# Fitting a nanobody to a Streptomyces acyl carrier protein

A patch of exposed leucines with a serine and an aspartate at its edge poses a chemical problem: a binder has to cover the greasy side chains while accommodating polar groups that would otherwise face water. Here the patch belongs to an acyl carrier protein from Streptomyces, and the binder is a nanobody.

Target sequence: MYGLPCPVRGHAVPLRPHSIEEQPVNDLSYSDFESALRKALPFLDDEKPVDAHASLTELGLDSLTLLGLVAELEDRFSLELPDEMLVMETFATPSTLWSALSELTRS

Starting nanobody: EVQLVESGGGLVQPGGSLTLSCAASGFTISDLTMAWYRQAPGKKRELVAGINPDGPAIYMDSVKGRFTISRDNAKNSVYLQMNSLRAEDTAVYYCAAGETGIIIIYYWGQGTLVTVSS

This is the structural model for those sequences.
Amino acid sequence: MYGLPCPVRGHAVPLRPHSIEEQPVNDLSYSDFESALRKALPFLDDEKPVDAHASLTELGLDSLTLLGLVAELEDRFSLELPDEMLVMETFATPSTLWSALSELTRS
Amino acid sequence: EVQLVESGGGLVQPGGSLTLSCAASGFTISDLTMAWYRQAPGKKRELVAGINPDGPAIYMDSVKGRFTISRDNAKNSVYLQMNSLRAEDTAVYYCAAGETGIIIIYYWGQGTLVTVSS
């Protein structure tokens, strides 16, 4: 019974003491968030503002681009997304994702 | 029993090459997204590369151009070709399989150690 699956990434949930040292000194930047979306999602129109209520799956979010998006967000914002955030509801639209990220950095 | 088993890790000099293998058992990878992650001492686990069932792949900037992910569905296996290795590539490398239904879930292997040292 070896090799039991982990839900996501090696850190299941960040501990608050470690997060204090890694906490950003500034509030999250929405422009950095948009840049992460543009880098990860193939169908996002470079010529238009990101529609905060558009379906991420219609913009090209799938299991592969999700991996890339999560990695990009974690790198840009120096954070770790907890396993419970990796659900369809969180990644429904830019608005739902941004709200979840904002709440994570405020907790 | 569901299992991912990584192999091929070892000690290699900077500039060298190594091929990692990951064999899946208890499930079929043909319709799954597969990925390699790594975790260096004192650092968080990070994505290295991912590959869709139909072949498109992504790479993190730190490995783009040096690493190649591939899959062989007939052998139920995924591979990571690592070229031009650097000391910062030293890590335990994990194979992962993603997406079961509407929830994104990754099965993880036990890892294989890659050490890049002169």
């Amino acid at each position: 019974m070896y090799g039991l699956p982990c839900p996501v990434r090696g850190h299941a949930v960040p501990l608050r003491p470690h997060s204090i040292e890694e906490q950003p000194v500034n509030d999250l930047s929405y422009s950095d968030f948009e840049s992460a979306l543009r880098k990860a999602l193939p169908f996002l129109d470079d010529e238009k503002p990101v529609d905060a209520h558009a379906s991420l799956t219609e913009l090209g979010l799938d299991s592969l681009t999700l991996l890339g998006l999560v990695a990009e967000l974690e790198d840009r914002f120096s954070l770790e997304l907890p396993d419970e955030m990796l659900v369809m509801e969180t990644f429904a639209t830019p608005s739902t994702l941004w709200s979840a990220l904002s709440e994570l950095t405020r907790s | 029993e569901v299992q991912l088993v990584e192999s091929g890790g070892g000690l290699v000099q900077p500039g060298g090459s190594l091929t990692l293998s990951c064999a899946a058992s208890g499930f079929t990878i043909s319709d799954l997204t597969m990925a390699w992650y790594r975790q260096a001492p004192g650092k968080k686990r990070e994505l290295v590369a991912g590959i869709n069932p139909d072949g498109p792949a992504i790479y993190m900037d730190s490995v783009k151009g040096r690493f190649t992910i591939s899959r062989d569905n007939a052998k139920n296996s995924v591979y990571l070709q690592m070229n031009s290795l650097r000391a910062e590539d030293t890590a335990v490398y994990y194979c992962a399989a993603g997406e079961t239904g509407i929830i994104i879930i990754y099965y993880w292997g036990q890892g294989t150690l890659v050490t890049v040292s002169s």

All structures and binding effects are computed rather than measured, so they may be mistaken. Numbering runs sequentially along each chain and follows no antibody scheme.

At the start, the nanobody's CDR1 and CDR2 loops cover target D62, S63, L64 and L67, while CDR3 reaches target L66, L67 and M88. Each design is compared with the running best, initially this sequence. All substitutions are in the nanobody.

## CDR2 and CDR3 along the leucine-rich helix

What happens when A57T and I58L in CDR2 are combined with G101A in CDR3?

The design ranks better and becomes the running best. L58 rests against target L64 as isoleucine did, position 57 still only grazes that leucine, and A101 now brushes target M88. The nanobody moves, and its T33 loses a hydrogen bond to target S63. Improved nonpolar fit is plausible, but no single substitution can take the credit.

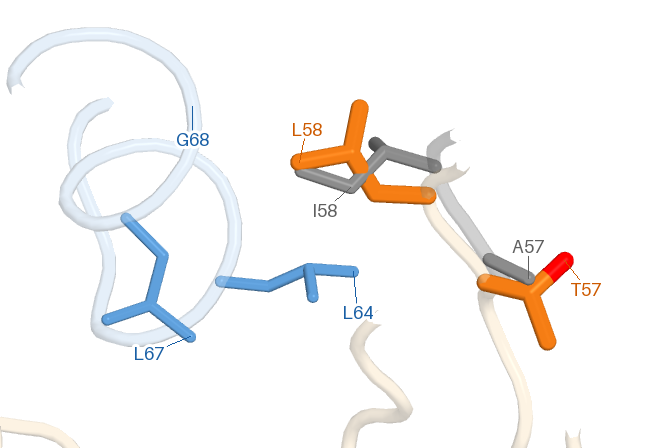
I58L and A57T near target L64, L67 and G68, with old side chains gray, new ones orange and target residues blue. Only one of the repeated predictions is pictured each time, with dashes for its possible hydrogen bonds; the discussion ignores those that don't recur across predictions.

How does an aromatic ring fare in CDR3, with I104F?

The ranking hardly moves, so I104 stays. Isoleucine lies against target L66 and L67, whereas phenylalanine, in an adjusted pose, meets target S63 and L66. Nanobody T33 regains its hydrogen bond to target S63. The exchanges appear to balance.

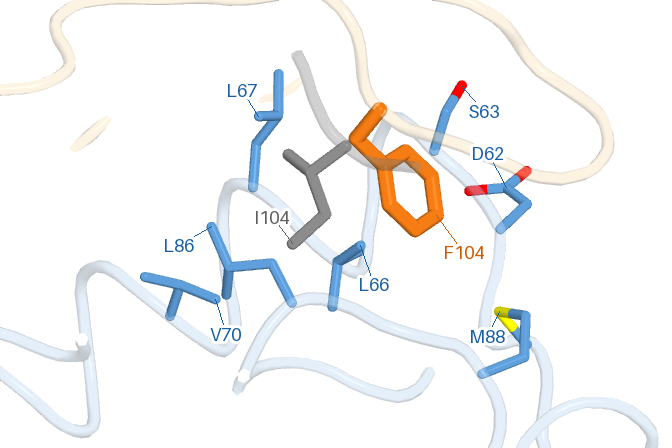
I104F among target S63, L66, L67, L86 and M88.

Does it matter if T57V replaces a CDR2 hydroxyl with a methyl group?

This design ranks about the same, and T57 is kept. The similarly shaped side chains both only skim target L64, suggesting that the hydroxyl contributes little.

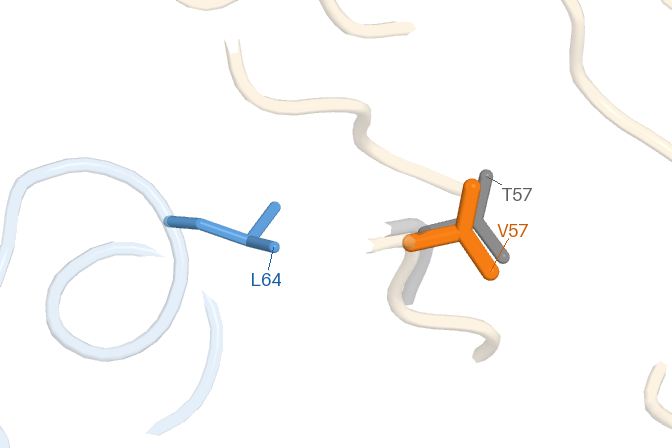
T57V beside target L64.

What comes of pairing N52F in CDR2 with I104Q in CDR3?

The pair ranks far worse. In the running best, N52 hydrogen-bonds to target D62 and leans on target L64, while I104 covers target L66 and L67. The variant cannot be placed reliably, so its contacts are unknown. Either a nonpolar ring beside an acid or an amide among leucines could be responsible.

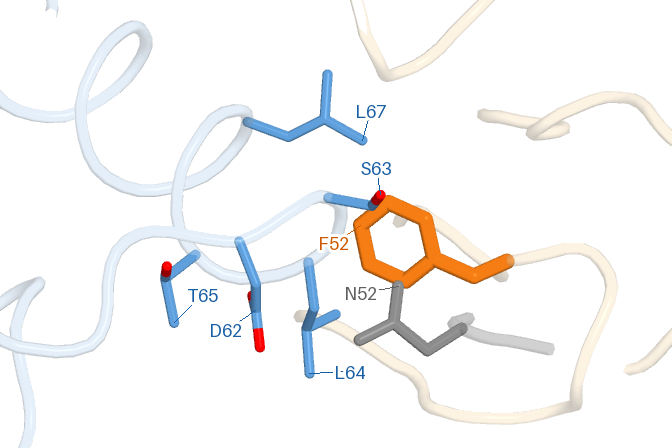
N52F near target D62, S63, L64, T65 and L67.

Where does T100Q, a longer polar side chain in CDR3, leave the design?

It ranks level with the running best, which keeps T100. Threonine has only a glancing contact with target S63; with glutamine, the nanobody resettles and makes a backbone hydrogen bond to that serine. An added hydrogen bond may gain little when it replaces one to water.

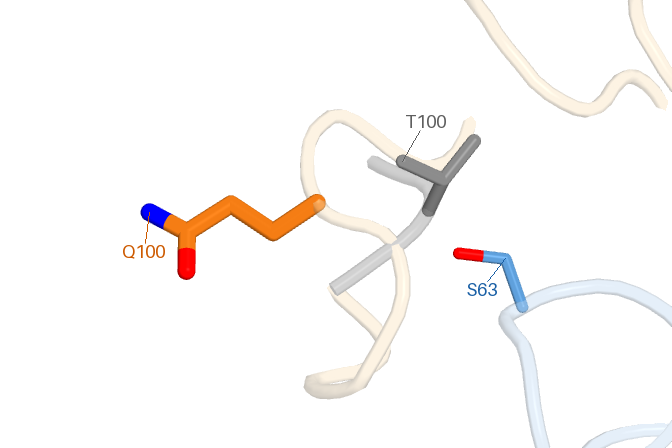
T100Q at target S63, with the old binder superimposed on the new pose.

What do two serines in CDR2, G50S and N52S, do?

Together they rank far worse, and no dependable complex emerges. G50 sits just within reach of target L64, where a side chain might crowd the interface. Serine at 52 may be too short to reach target D62 and L64 as asparagine does. This design cannot separate those possibilities.

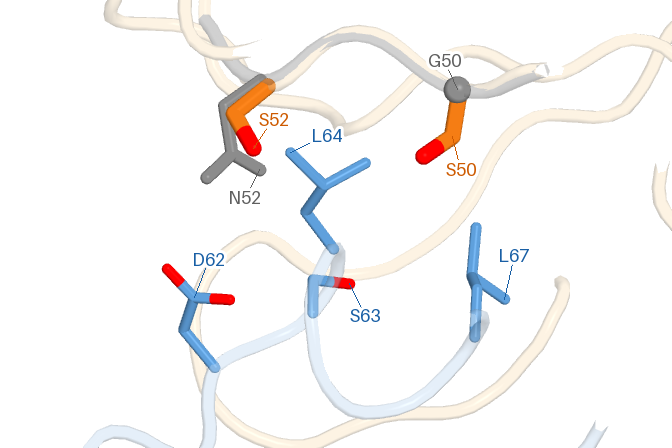
N52S and G50S near target D62, S63, L64 and L67, with the variant placed on the earlier pose.

How do L58G in CDR2 and E99P and I102E in CDR3 perform together?

They rank far worse, leaving the binding geometry uncertain. Each alters a contacting residue: L58 meets target L64, E99 has a backbone hydrogen bond with target S63, and I102 lies against target M88. Glycine removes a side chain, proline constrains the backbone and glutamate puts charge beside methionine, so any could contribute.

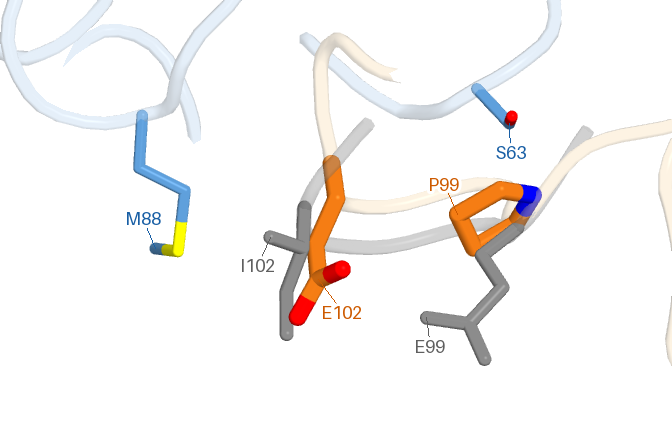
I102E and E99P near target S63 and M88, with the variant placed on the earlier pose.

What if position 58 alone changes, through L58F?

The result ranks far worse and has no trustworthy placement on the target. Phenylalanine is hydrophobic too, but its broad, rigid ring may not fit where the branched leucine meets target L64.

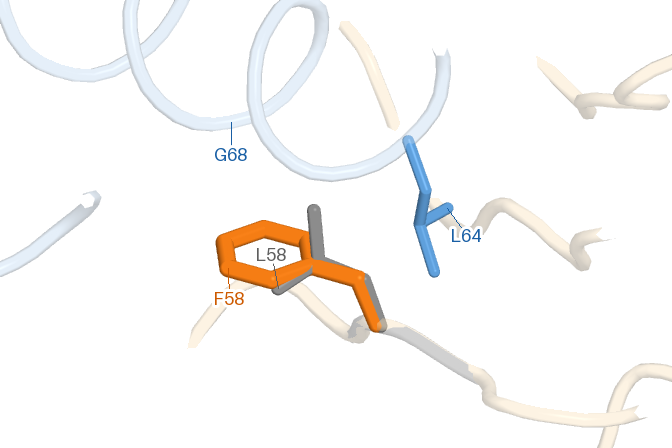
L58F near target L64 and G68, with the variant placed on the earlier pose.

How does the interface respond to N52D, which turns an amide into an acid?

The ranking is essentially unchanged, and N52 remains. Aspartate keeps the contact with target L64, but the hydrogen bond to target D62 gives way to neighboring negative charges. As the pose adjusts, nanobody T100 gains a backbone hydrogen bond to target S63, which may offset the repulsion.

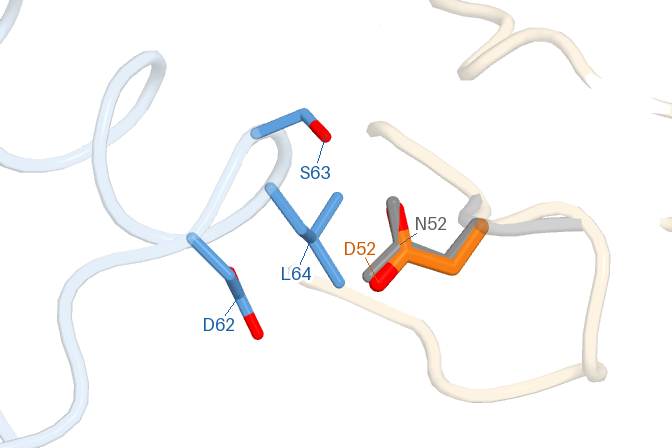
N52D near target D62, S63 and L64, with the old binder superimposed on the new pose.

## The nonpolar surface around target L64, L67 and L86

Does moving a side-chain branch, with I104L, make a difference?

The two designs rank about equally, so isoleucine is retained. Leucine gives up the contacts with target L66 and L67 and finds no lasting replacement. However, the repositioned nanobody recovers the hydrogen bond from its T33 to target S63, perhaps in compensation.

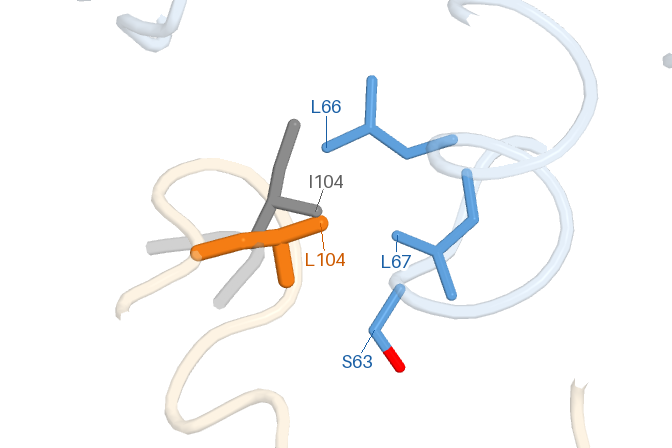
I104L near target S63, L66 and L67, with the old binder superimposed on the new pose.

What follows when G98L adds a side chain at the base of CDR3?

This design ranks better, and L98 is carried forward. Glycine makes no consistent contact, whereas leucine reaches target L67, which nanobody I104 releases as the complex rearranges. Burying leucine against leucine is a likely source of the gain.

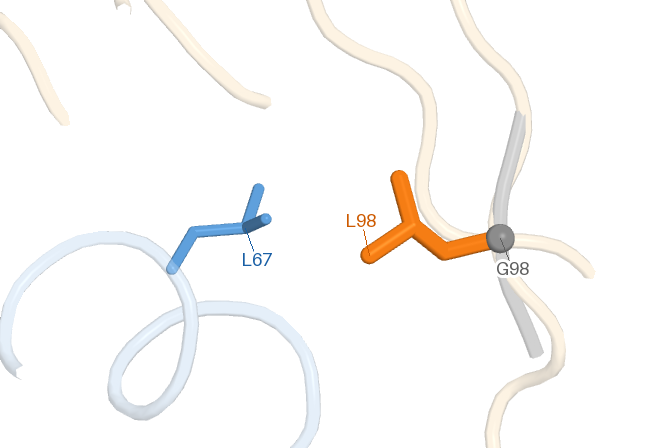
G98L beside target L67, with the old binder superimposed on the new pose.

How does L58H, a polar ring in CDR2, compare?

Histidine ranks worse. In an altered pose it still meets target L64 and also reaches target G68, so wider contact need not mean stronger predicted binding. Taken with L58F, this suggests that an aliphatic side chain suits the spot better than a ring.

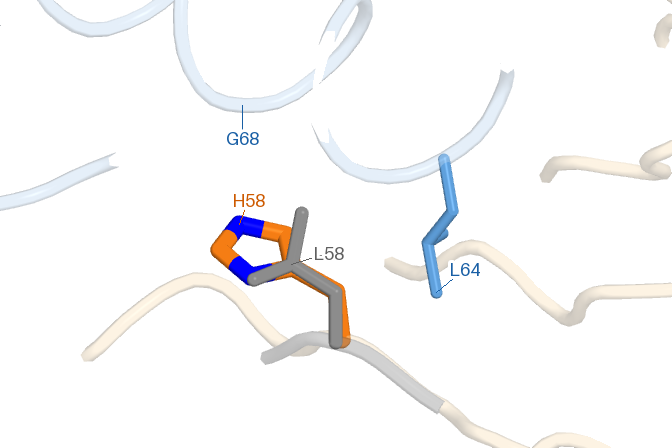
L58H beside target L64 and G68.

What is the effect of T33I in CDR1 with I104M and Y106N in CDR3?

The combination ranks worse. The nanobody sits differently, though I33 covers target S63 and L64 as threonine did. M104 keeps target L86 but loses L66, and N106 abandons the tyrosine's contacts with target L67 and L86. Reduced nonpolar coverage is a plausible cause, with no one substitution isolated.

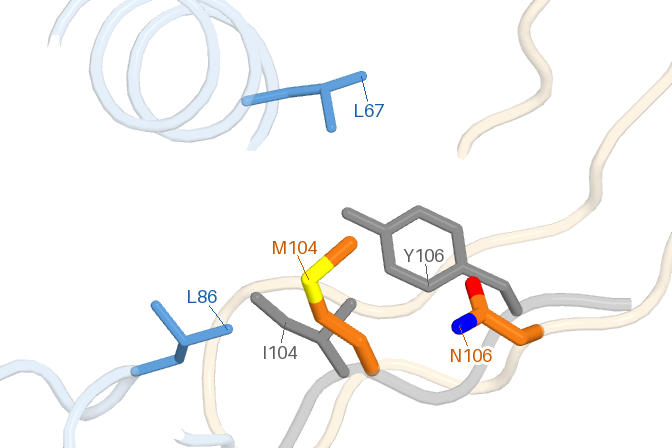
I104M and Y106N near target L67 and L86, with the old binder superimposed on the new pose.

And if CDR3 takes A101G, restoring the starting glycine, along with Y107F?

The design ranks better, and both substitutions join the running best. G101 lightly touches target M88, where A101 had by now no stable contact, and nanobody T100 also settles against that methionine. Neither aromatic residue at 107 engages the target consistently. A subtle loop adjustment is possible, but the contacts do not reveal which substitution matters.

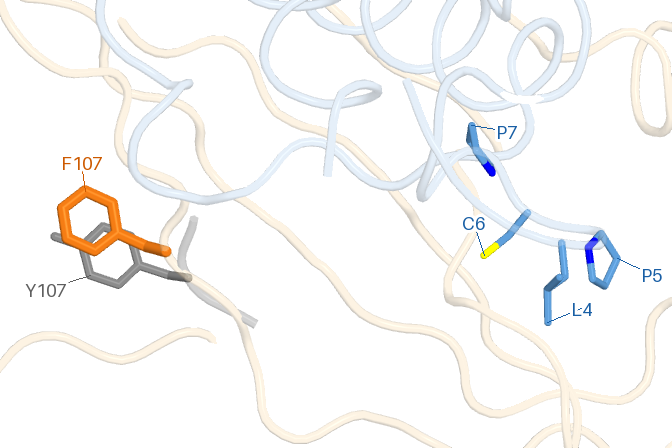
Y107F near target L4, P5, C6 and P7.

## The polar edge at target D62 and the loop at target L86

What does a branched hydrocarbon do in CDR2, with N52I?

It ranks far worse. Isoleucine keeps the contact with target L64 but cannot hydrogen-bond to target D62. The interface rearranges: nanobody I103 reaches target L66 and L86, and nanobody T33 trades target L64 for a hydrogen bond to target S63. That serine loses its contact with nanobody L98 and its hydrogen bond with T100. A wholly nonpolar group may be poorly suited beside the acid.

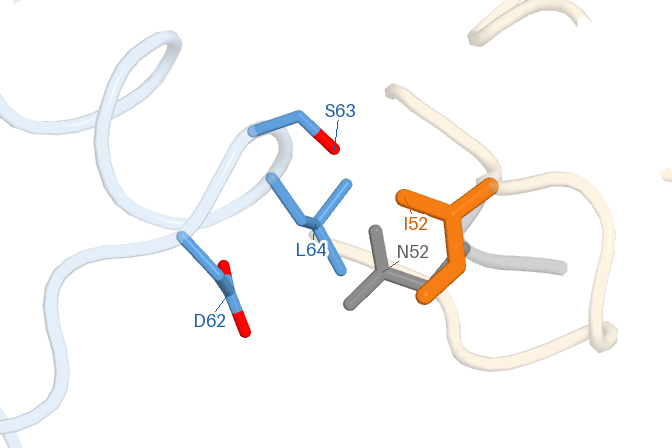
N52I near target D62, S63 and L64.

How does N52D fare alongside the CDR3 substitutions E99D and I104G?

This design ranks worse. By now I104 nestles among target L66, L86, V87, M88 and F91, with a hydrogen bond between its backbone and that of L86; glycine merely grazes L86. D52 again faces the like charge of target D62.

In the changed pose, nanobody D99 and G101 gain backbone hydrogen bonds to target S63, and nanobody L58 and M60 reach target L67 and A71, respectively. Meanwhile, target S63 loses its L98 contact and T100 hydrogen bond, and T100 leaves target M88. Since N52D alone was neutral earlier, the missing isoleucine is a reasonable but unproven suspect.

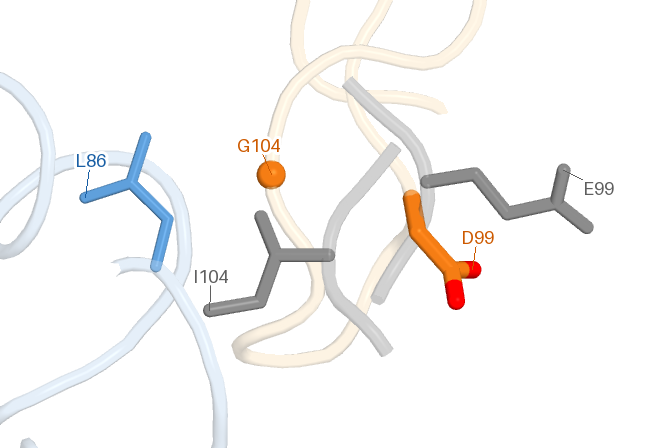
I104G and E99D with target L86, the old binder superimposed on the new pose.

What happens when N52H puts an imidazole ring in CDR2?

Histidine ranks better and is kept. It holds the contact with target L64 but lacks asparagine's hydrogen bond to target D62. Nanobody T33 gains a hydrogen bond to target S63 and nanobody Y106 meets target L86, while T100 loses its hydrogen bond to that serine and its contact with target M88. A flat, polar ring may suit this boundary between acid and leucine, though the contacts give no decisive explanation.

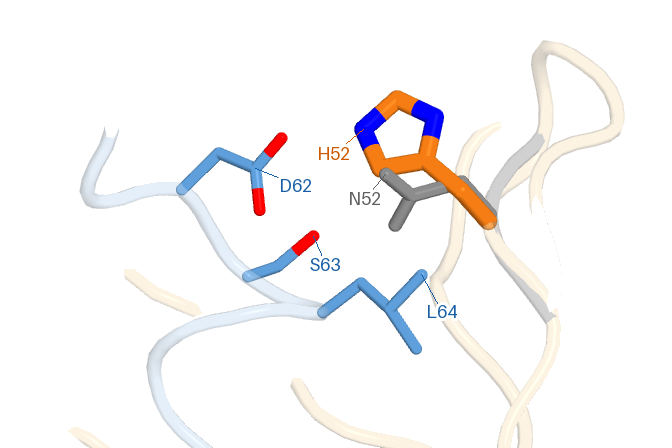
N52H near target D62, S63 and L64.

## The whole interface

The best design overall carries N52H, A57T, I58L, G98L and Y107F. It ranks far better than the start, and its interface is predicted with confidence.

Final nanobody: EVQLVESGGGLVQPGGSLTLSCAASGFTISDLTMAWYRQAPGKKRELVAGIHPDGPTLYMDSVKGRFTISRDNAKNSVYLQMNSLRAEDTAVYYCAALETGIIIIYFWGQGTLVTVSS

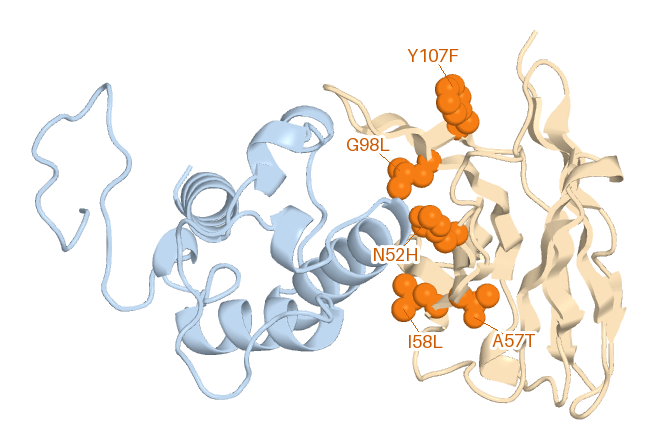
The final complex, with the target pale blue, the nanobody pale orange and side chains that differ from the start as orange spheres.

The predictions favor aliphatic cover for the target's helical leucines, with nanobody L58 on target L64 and nanobody L98 on target L67. Nanobody I104 and Y106 extend that cover toward target L86, and the backbones of I102 and I104 pair with those of target M88 and L86. Position 104 appears to want hydrophobic bulk, with leucine and phenylalanine tolerated in an earlier background.

At the polar edge, they favor a flat, polar side chain at nanobody position 52, histidine above all, and a hydrogen bond to target D62 is optional. Nanobody T33 hydrogen-bonds to target S63. The framework adds contacts untested by substitution: L47 against target L67 and A71, D61 in a salt bridge with target K39, and K44 bonding to the backbone of target E74 and L79.

The predictions disfavor isoleucine at nanobody position 52 and aromatic rings at 58. Less certainly, because those substitutions come in combinations, they also disfavor phenylalanine or serine at 52 and stripping the nonpolar side chains from 58, 102, 104 or 106.